The starting design is an 82-residue minibinder that lies against its target mainly through its first and third helices, helped by its N-terminal loop. The target is the 16S rRNA (guanine(966)-N(2))-methyltransferase RsmD from a candidate division Zixibacteria bacterium, or possibly one domain of it.

Target sequence: MDNKVRVIAGHLKGRPIKIPKNTETRPALVLVRRMVCDTLTPDIPDARVLDLFAGTGAFVFEMISRGAKNAVAVDIEGSMIKAIEDNARTFGVEDKISAVNNDYLRAIDNLGRSGRKFDIIIVAPPFYGEYVNKAVEAVQKHELLDNNGIIVAHYYKKDDVNQEPEGLELLKTKSHGKSIIDFFGKKRQGIE

Starting binder: SLNEGVSPEVLDRLEELLIEILDAVEAYEFELAYELMAELTELANENMKDLPMWMEEHEDFMDYVREQIREGKEELAEEGGQ

In silico complex, binder last:
């Protein structure tokens, strides 16, 4: 039997996402996925989703299951991208998911040059890196976030993550164990 | 190692239990939630030396669930008493 994680809610609820044997499942990851997607319940229907550190695709499949329009899943590991593509085919949602084997900064640059916009951008890198601030800055530089879009940043509580990124406002913060989850939206433009 | 030495069937059941517990709390099925929490703890403990990272997070998850149950019971008591 392969290692797997499960879709938590929506039309794919309970479906097993087959994952590489050396990939871990943990209580915190299940809870974070549920907390994020439950918080975004009003935002997920028909959303264009970008996941910059997709891993097994658990967030992407959860978003699609809950009614997202489509998703771009980026990961630097080819084995993860292969797994995402295989699971998407098994679930019959391959037409909704674009899996991209690339570095997150190069993917952001490519998407920006293509004029792409997203309603939900997930920034959930490995802990202890400098990834969150760099990803959020690049997302803003390349204008990937729709005017009503939300950036979700998941990071280690002791990491130095910018709480006032340029052009963004912090809408909500959730925490659990070692995890912090920030939700950013665009600042409202003032009236002259 | 990352859950090395634990069978895929045990890992799948642990994942199922996490989700079932959260579902039970959302549905205000608190006795079921407690029963599933006990099953989760027993299964995790039976495998604890092969689940070091999993076990680090177990009590934080249980604390979260206990708080959600407490809040849900207060919510029901306020509505039922009103």
């Amino acid at each position: 039997m392969d290692n797997k994680v499960r879709v938590i809610a929506g039309h794919l609820k309970g479906r097993p996402i087959k994952i590489p044997k050396n990939t871990e499942t943990r209580p915190a990851l299940v809870l974070v996925r549920r907390m994020v997607c439950d918080t975004l319940t009003p935002d997920i229907p028909d959303a264009r989703v970008l996941d910059l550190f997709a891993g097994t695709g658990a967030f992407v499949f959860e978003m699609i299951s809950r009614g997202a329009k489509n998703a771009v899943a980026v990961d630097i590991e080819g084995s993860m991208i292969k797994a995402i593509e295989d699971n998407a085919r098994t679930f019959g949602v391959e037409d909704k998911i674009s899996a991209v084997n690339n570095d997150y900064l190069r993917a952001i640059d490519n998407l920006g040059r293509s004029g792409r916009k997203f309603d939900i951008i997930i920034v959930a890198p490995p802990f202890y890196g400098e990834y969150v601030n760099k990803a959020v800055e690049a997302v803003q530089k390349h204008e990937l976030l729709d005017n009503n879009g939300i950036i979700v940043a998941h990071y280690y509580k002791k990491d130095d993550v910018n709480q006032e990124p340029e052009g963004l406002e912090l809408l909500k913060t959730k925490s659990h164990g070692k995890s912090i989850i920030d939700f950013f939206g665009k600042k409202r433009q003032g009236i002259e | 190692s990352l859950n090395e030495g634990v069978s895929p069937e045990v890992l799948d059941r642990l994942e199922e239990l996490l989700i079932e517990i959260l579902d039970a709390v959302e549905a205000y099925e608190f006795e079921l939630a407690y029963e599933l929490m006990a099953e989760l703890t027993e299964l995790a403990n039976e495998n604890m030396k092969d689940l070091p990272m999993w076990m680090e997070e177990h009590e934080d998850f249980m604390d979260y669930v206990r708080e959600q149950i407490r809040e849900g019971k207060e919510e029901l008591a306020e509505e039922g008493g009103q």

The binder's Leu18, Leu22, Phe61 and Tyr64 cover a nonpolar patch formed by the target's Pro27, Val30 and Leu31. Around it, acidic binder side chains pair with the target's Arg6, Lys13, Arg26, Arg33, Arg34 and Lys178. All structures and binding changes here are computed predictions, not experimental observations. Each trial mutates the best design so far and is compared with it.

## Trial 1

Q: What follows from leucine 18 to isoleucine with phenylalanine 61 to leucine?

A: Predicted affinity is higher, and both mutations are kept. Ile18, in helix 1, preserves contact with the target's Pro27 and Val30. In helix 3, Phe61 lay against target Pro27 and Leu31, whereas Leu61 only grazes Leu31 and His176. Binder Leu11 now reaches Pro27, so the patch may fit better overall, but neither mutation can be credited alone.

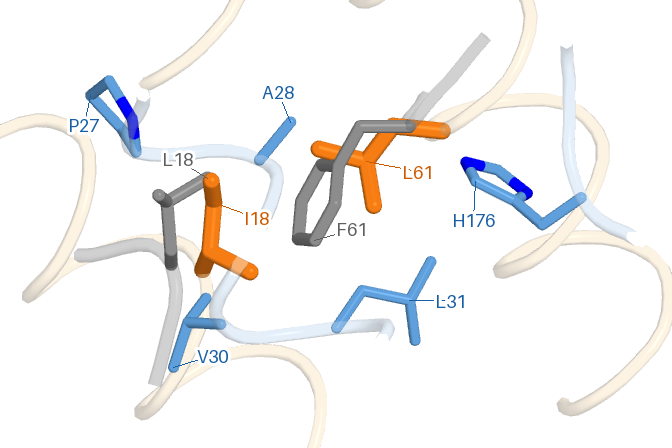
Leucine 18 to isoleucine and phenylalanine 61 to leucine near target Pro27, Val30 and Leu31, with old side chains gray, new ones orange and target residues blue. Throughout, dashed lines are the polar contacts of just the one model drawn; the text follows the consensus of the predictions, so the two can differ.

## Trial 2

Q: How does glutamate 16 to methionine fare?

A: It is predicted to boost binding and is carried forward. Glu16, in helix 1, only brushed the target's Arg6, while Met16 rests against it. A flexible nonpolar chain plausibly suits the arginine's hydrocarbon stem better than an unpaired acid does.

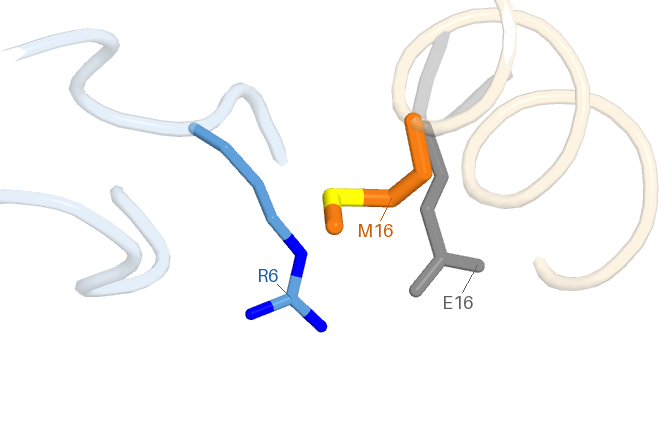
Glutamate 16 to methionine beside target Arg6.

## Trial 3

Q: What does aspartate 12 to glutamine do?

A: Computed binding goes down sharply. Asp12, in helix 1, touched the target's Lys4 and formed a salt bridge with Arg6. The variant cannot be placed reliably, so its contacts are unknown, but losing the charge pair is a likely cause.

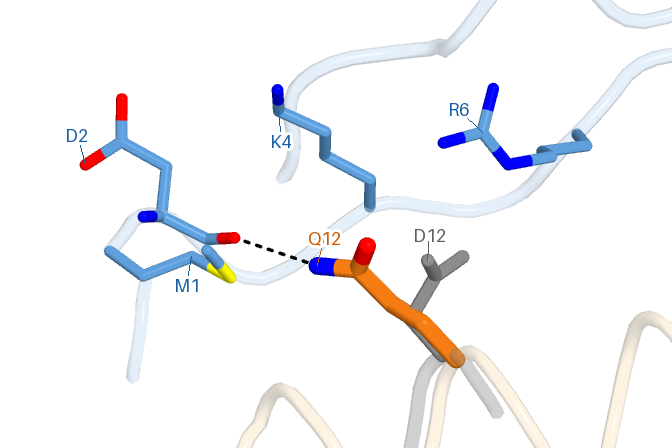
Aspartate 12 to glutamine near target Lys4 and Arg6.

## Trial 4

Q: What about methionine 53 to arginine?

A: The mutation is computed to be strongly unfavorable. Met53, in helix 3, had no consistent target contact, and the variant's placement is uncertain, so contacts do not explain this. Repulsion from the target's Arg26 is one possibility.

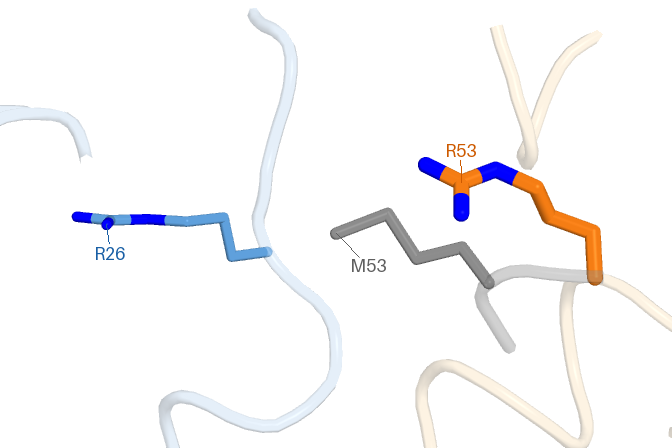
Methionine 53 to arginine near target Arg26.

## Trial 5

Q: What happens with asparagine 3 to glutamate and isoleucine 18 to valine?

A: Predicted affinity is much lower. Asn3, in the N-terminal loop, hydrogen-bonded to the backbone of the target's Thr25, while Glu3 finds no lasting partner. The shorter Val18 keeps target Val30 but loses Pro27. Either loss could matter.

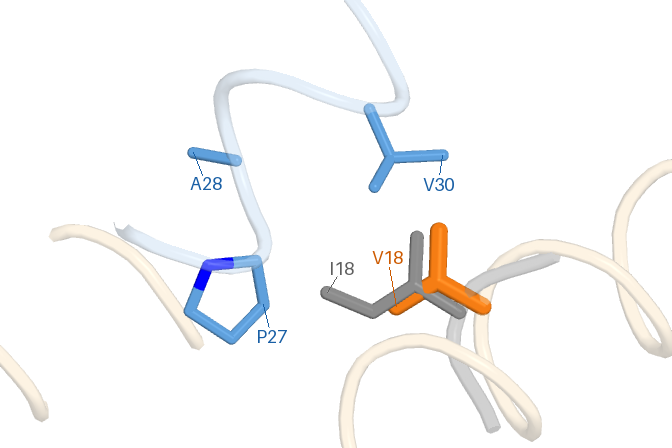
Isoleucine 18 to valine near target Pro27 and Val30.

## Trial 6

Q: How does leucine 2 to proline affect the design?

A: It is predicted to diminish binding. Leu2 leaned on the target's Arg26 and made a backbone hydrogen bond to Glu24, and Pro2 does neither. Proline lacks a backbone NH and restricts the chain, which may unseat this loop.

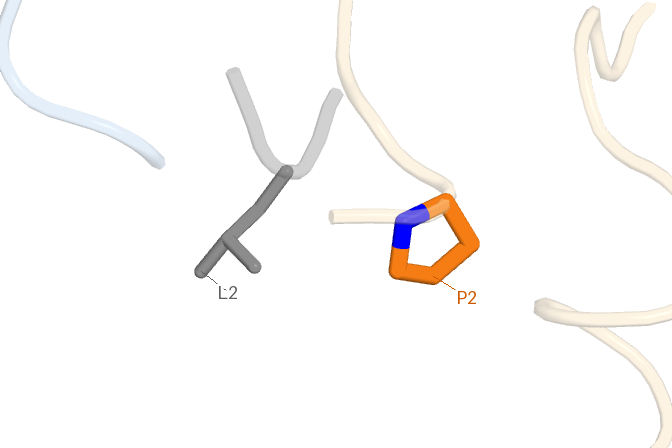
Leucine 2 to proline, with the old binder laid onto the new pose and no target residue close enough to draw.

## Trial 7

Q: What comes of glutamate 26 to tryptophan with leucine 61 to methionine?

A: The variant is predicted to bind far more weakly, and has no dependable placement. Glu26, in helix 1, paired with the target's Arg34, though close to the like-charged Asp38. Leu61 made only slight contact. Replacing the acid with a bulky ring may be costly, but Met61 could contribute.

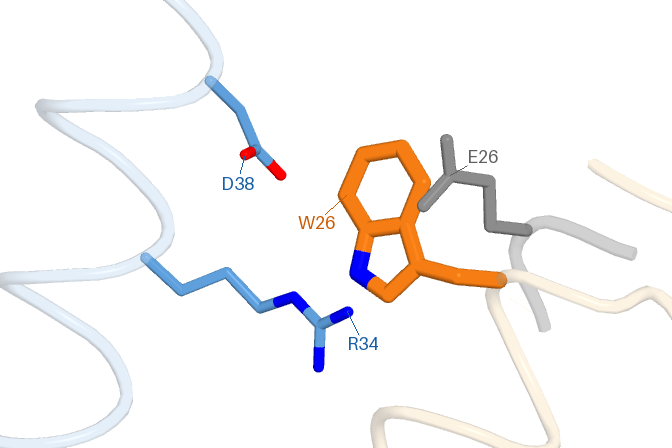
Glutamate 26 to tryptophan near target Arg34 and Asp38.

## Trial 8

Q: How do aspartate 12 to tyrosine and glutamate 56 to tyrosine fare together?

A: Computed binding goes down steeply, and the binder's position becomes uncertain. Asp12 paired with the target's Arg6, and Glu56, in helix 3, with Lys178. Neutral rings cannot replace those salt bridges, a likely though unseparated cost.

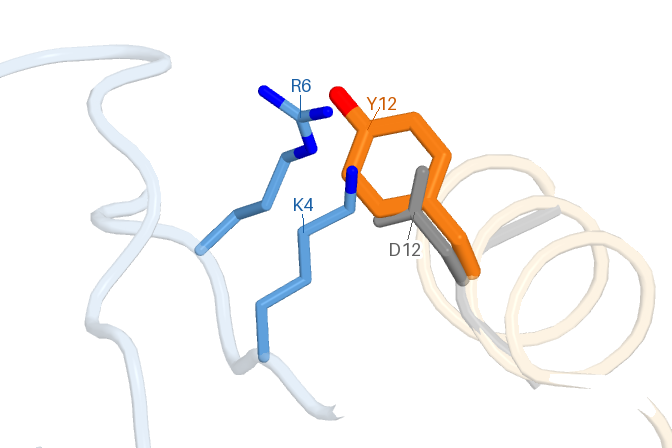
Aspartate 12 to tyrosine near target Lys4 and Arg6, with the variant laid onto the earlier design's pose.

## Trial 9

Q: What is the effect of glutamate 26 to glutamine with tyrosine 64 to isoleucine?

A: The pair is computed to be very unfavorable. At binder position 26, the salt bridge to the target's Arg34 becomes a neutral hydrogen bond. Ile64, in helix 3, keeps target Leu31 and His176 but misses Met35, which tyrosine reached. Reduced charge attraction, reduced coverage or both may be responsible.

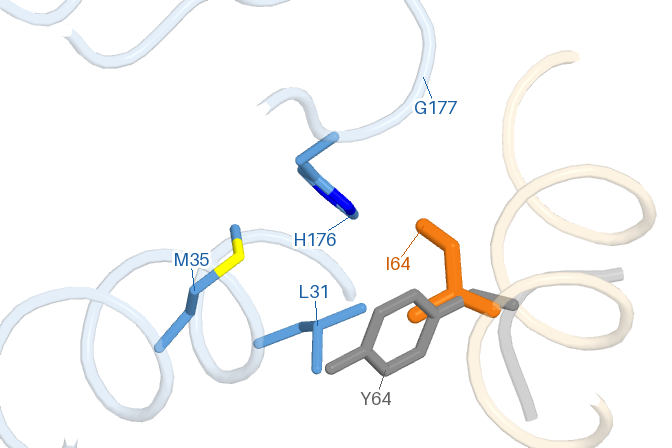
Tyrosine 64 to isoleucine near target Leu31, Met35 and His176.

## Trial 10

Q: What does glutamate 15 to tryptophan do?

A: Predicted affinity is far lower. Glu15, in helix 1, hydrogen-bonded to the target's Arg6 backbone and paired with Arg33. Trp15 gives up both, bonding to the Lys4 backbone and spreading over Val5, Arg26, Pro27 and Val30. Binder Leu2 also loses its bond to target Glu24. The ring may be too bulky to preserve the surrounding fit.

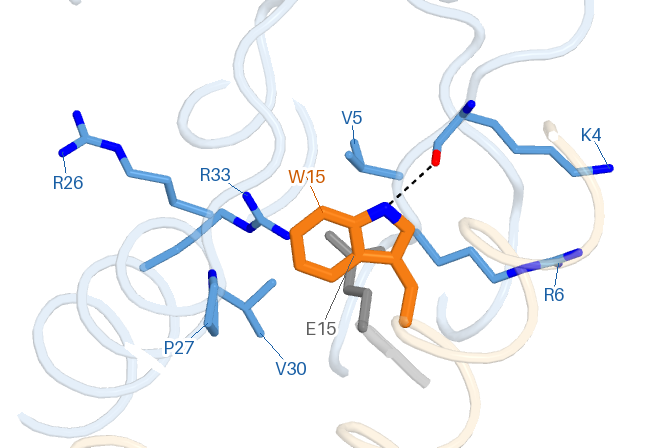
Glutamate 15 to tryptophan among target Lys4, Arg6, Pro27 and Arg33.

## Trial 11

Q: What follows from glutamate 15 to glutamine with histidine 58 to alanine?

A: The variant is predicted to bind more tightly, and both mutations are kept. Gln15 loses the salt bridge to the target's Arg33 but hydrogen-bonds to the backbone of both Lys4 and Arg6. An amide can donate and accept, which probably suits this strand edge. In helix 3, His58 had no regular contact, and Ala58 just brushes target Pro27. Their shares of the gain are unknown.

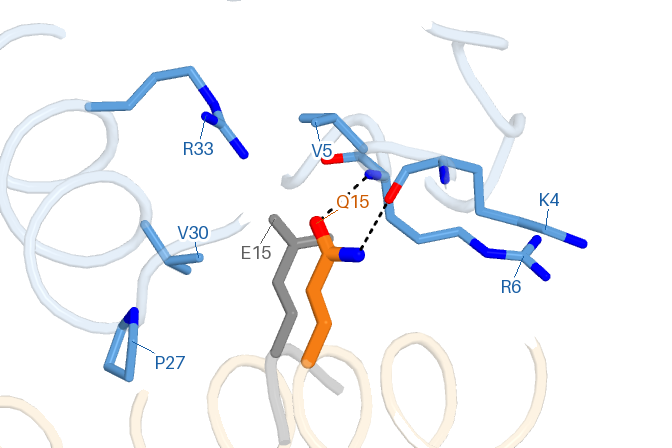
Glutamate 15 to glutamine near target Lys4, Val5, Arg6 and Arg33.

## Trial 12

Q: What about serine 1 to arginine with leucine 22 to tryptophan?

A: Together they are predicted to diminish binding greatly. Arg1 loses serine's hydrogen bond to the target's Glu24, despite its complementary charge. Trp22, in helix 1, meets target Leu31 and Arg34 as leucine did. Binder Leu2 and Glu57 also lose hydrogen bonds, suggesting that one or both larger residues disturb the fit.

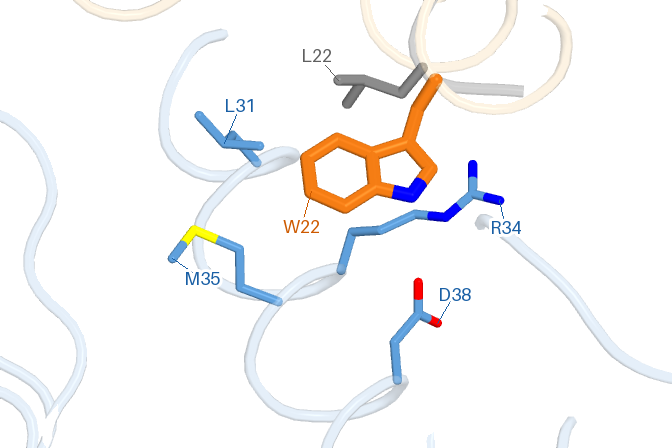
Leucine 22 to tryptophan near target Leu31 and Arg34.

## Trial 13

Q: How does aspartate 12 to glutamine fare alongside methionine 16 to leucine?

A: Computed binding goes down a long way. Gln12 still touches the target's Lys4, but a hydrogen bond to Arg6 replaces the salt bridge. Leu16 lies against Arg6 as methionine did. Given trial 3, the lost charge is the likelier cause.

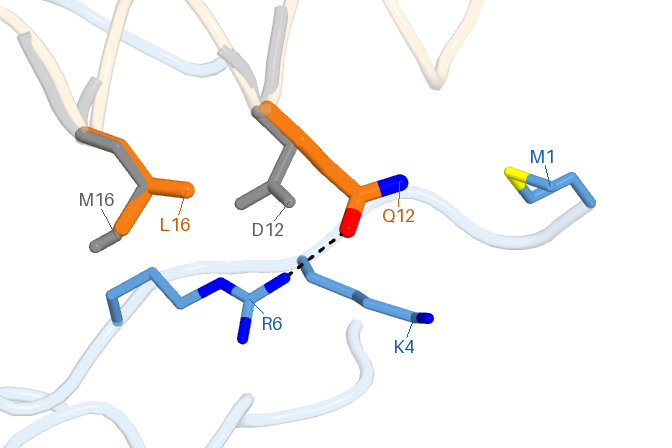
Aspartate 12 to glutamine and methionine 16 to leucine near target Lys4 and Arg6.

## Trial 14

Q: What happens with glutamate 57 to aspartate?

A: Predicted affinity is much lower. In helix 3, Asp57 retains the salt bridge to the target's Arg26, but loses contact with Pro27 and the hydrogen bond to the Ala28 backbone. Binder Ser1 and Leu2 also lose their bonds to target Glu24. Reach appears to matter here, beyond charge.

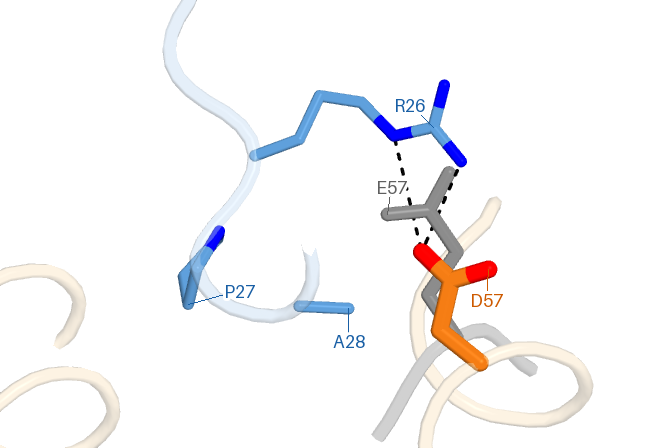
Glutamate 57 to aspartate near target Arg26, Pro27 and Ala28.

## Trial 15

Q: What comes of glutamine 15 to threonine with leucine 22 to glutamate?

A: The combination is computed to be highly unfavorable, with no trustworthy placement. Threonine may be too short for the target backbone that Gln15 reached, while Glu22 puts a charge where leucine covered the target's nonpolar Leu31. Both explanations remain tentative.

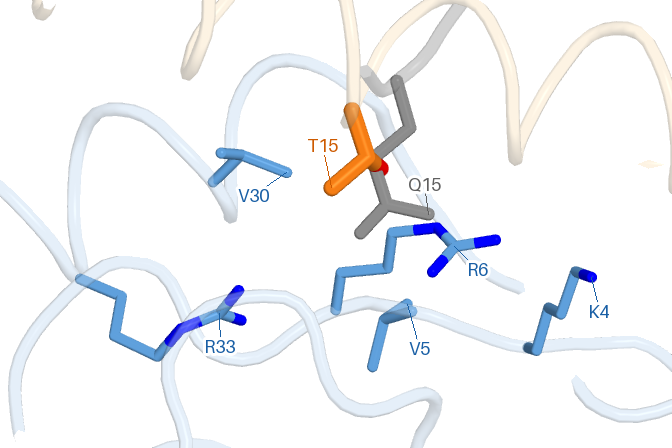
Glutamine 15 to threonine near target Lys4, Val5 and Arg6.

## Trial 16

Q: What is the effect of glutamate 9 to arginine with isoleucine 18 to phenylalanine?

A: The variant is predicted to bind much more weakly. Arg9, in helix 1, loses glutamate's contact with the target's Met1. Phe18 still meets target Pro27 and Val30, and binder Ser1 loses its bond to Glu24. Added positive charge or ring bulk could be responsible, but the contacts do not settle it.

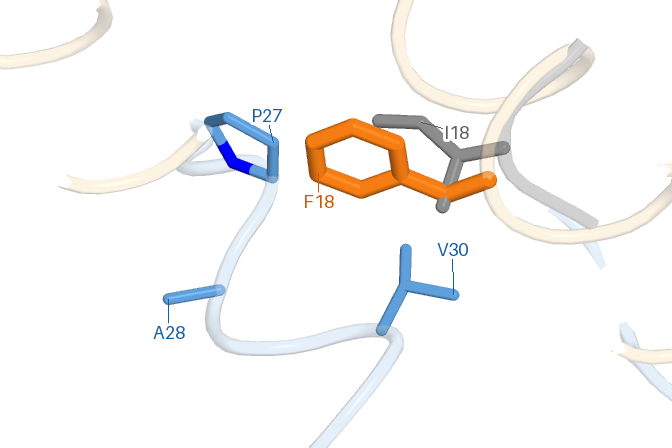
Isoleucine 18 to phenylalanine near target Pro27 and Val30.

## What the target wants

The best design overall comes from trial 11 and carries Gln15, Met16, Ile18, Ala58 and Leu61. Its predicted affinity is far higher than the starting design's, and its interface is modelled with confidence.

Final binder: SLNEGVSPEVLDRLQMLIIEILDAVEAYEFELAYELMAELTELANENMKDLPMWMEEAEDLMDYVREQIREGKEELAEEGGQ

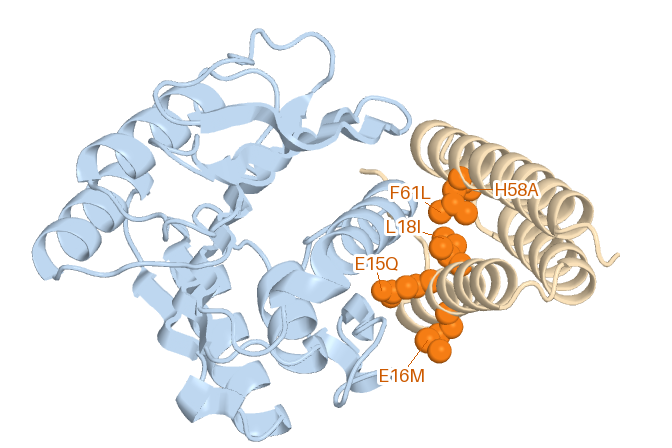
The final complex, with the target pale blue, the binder pale orange and side chains that differ from the start as orange spheres.

The predictions favor a binder with well-placed acids around a modest nonpolar core. The clearest cases are Asp12, paired with the target's Arg6, and Glu57, long enough to engage both target Arg26 and the Ala28 backbone. Binder Asp23 also pairs with target Lys13 and Arg34, though it was never varied.

At the target's N-terminal strand, the predictions favor methionine at binder position 16 and, tested only alongside Ala58, glutamine at 15. Binder Ile18, Leu22, Leu61 and Tyr64 cover target Pro27, Val30 and Leu31, while the binder's first three residues hydrogen-bond to target Glu24 and Thr25.

The predictions argue against neutralizing binder position 12, shortening 57, or placing proline at 2, tryptophan at 15 or arginine at 53. Large rings at 18, 22 and 26 also appear unpromising, although each was tried only with another mutation.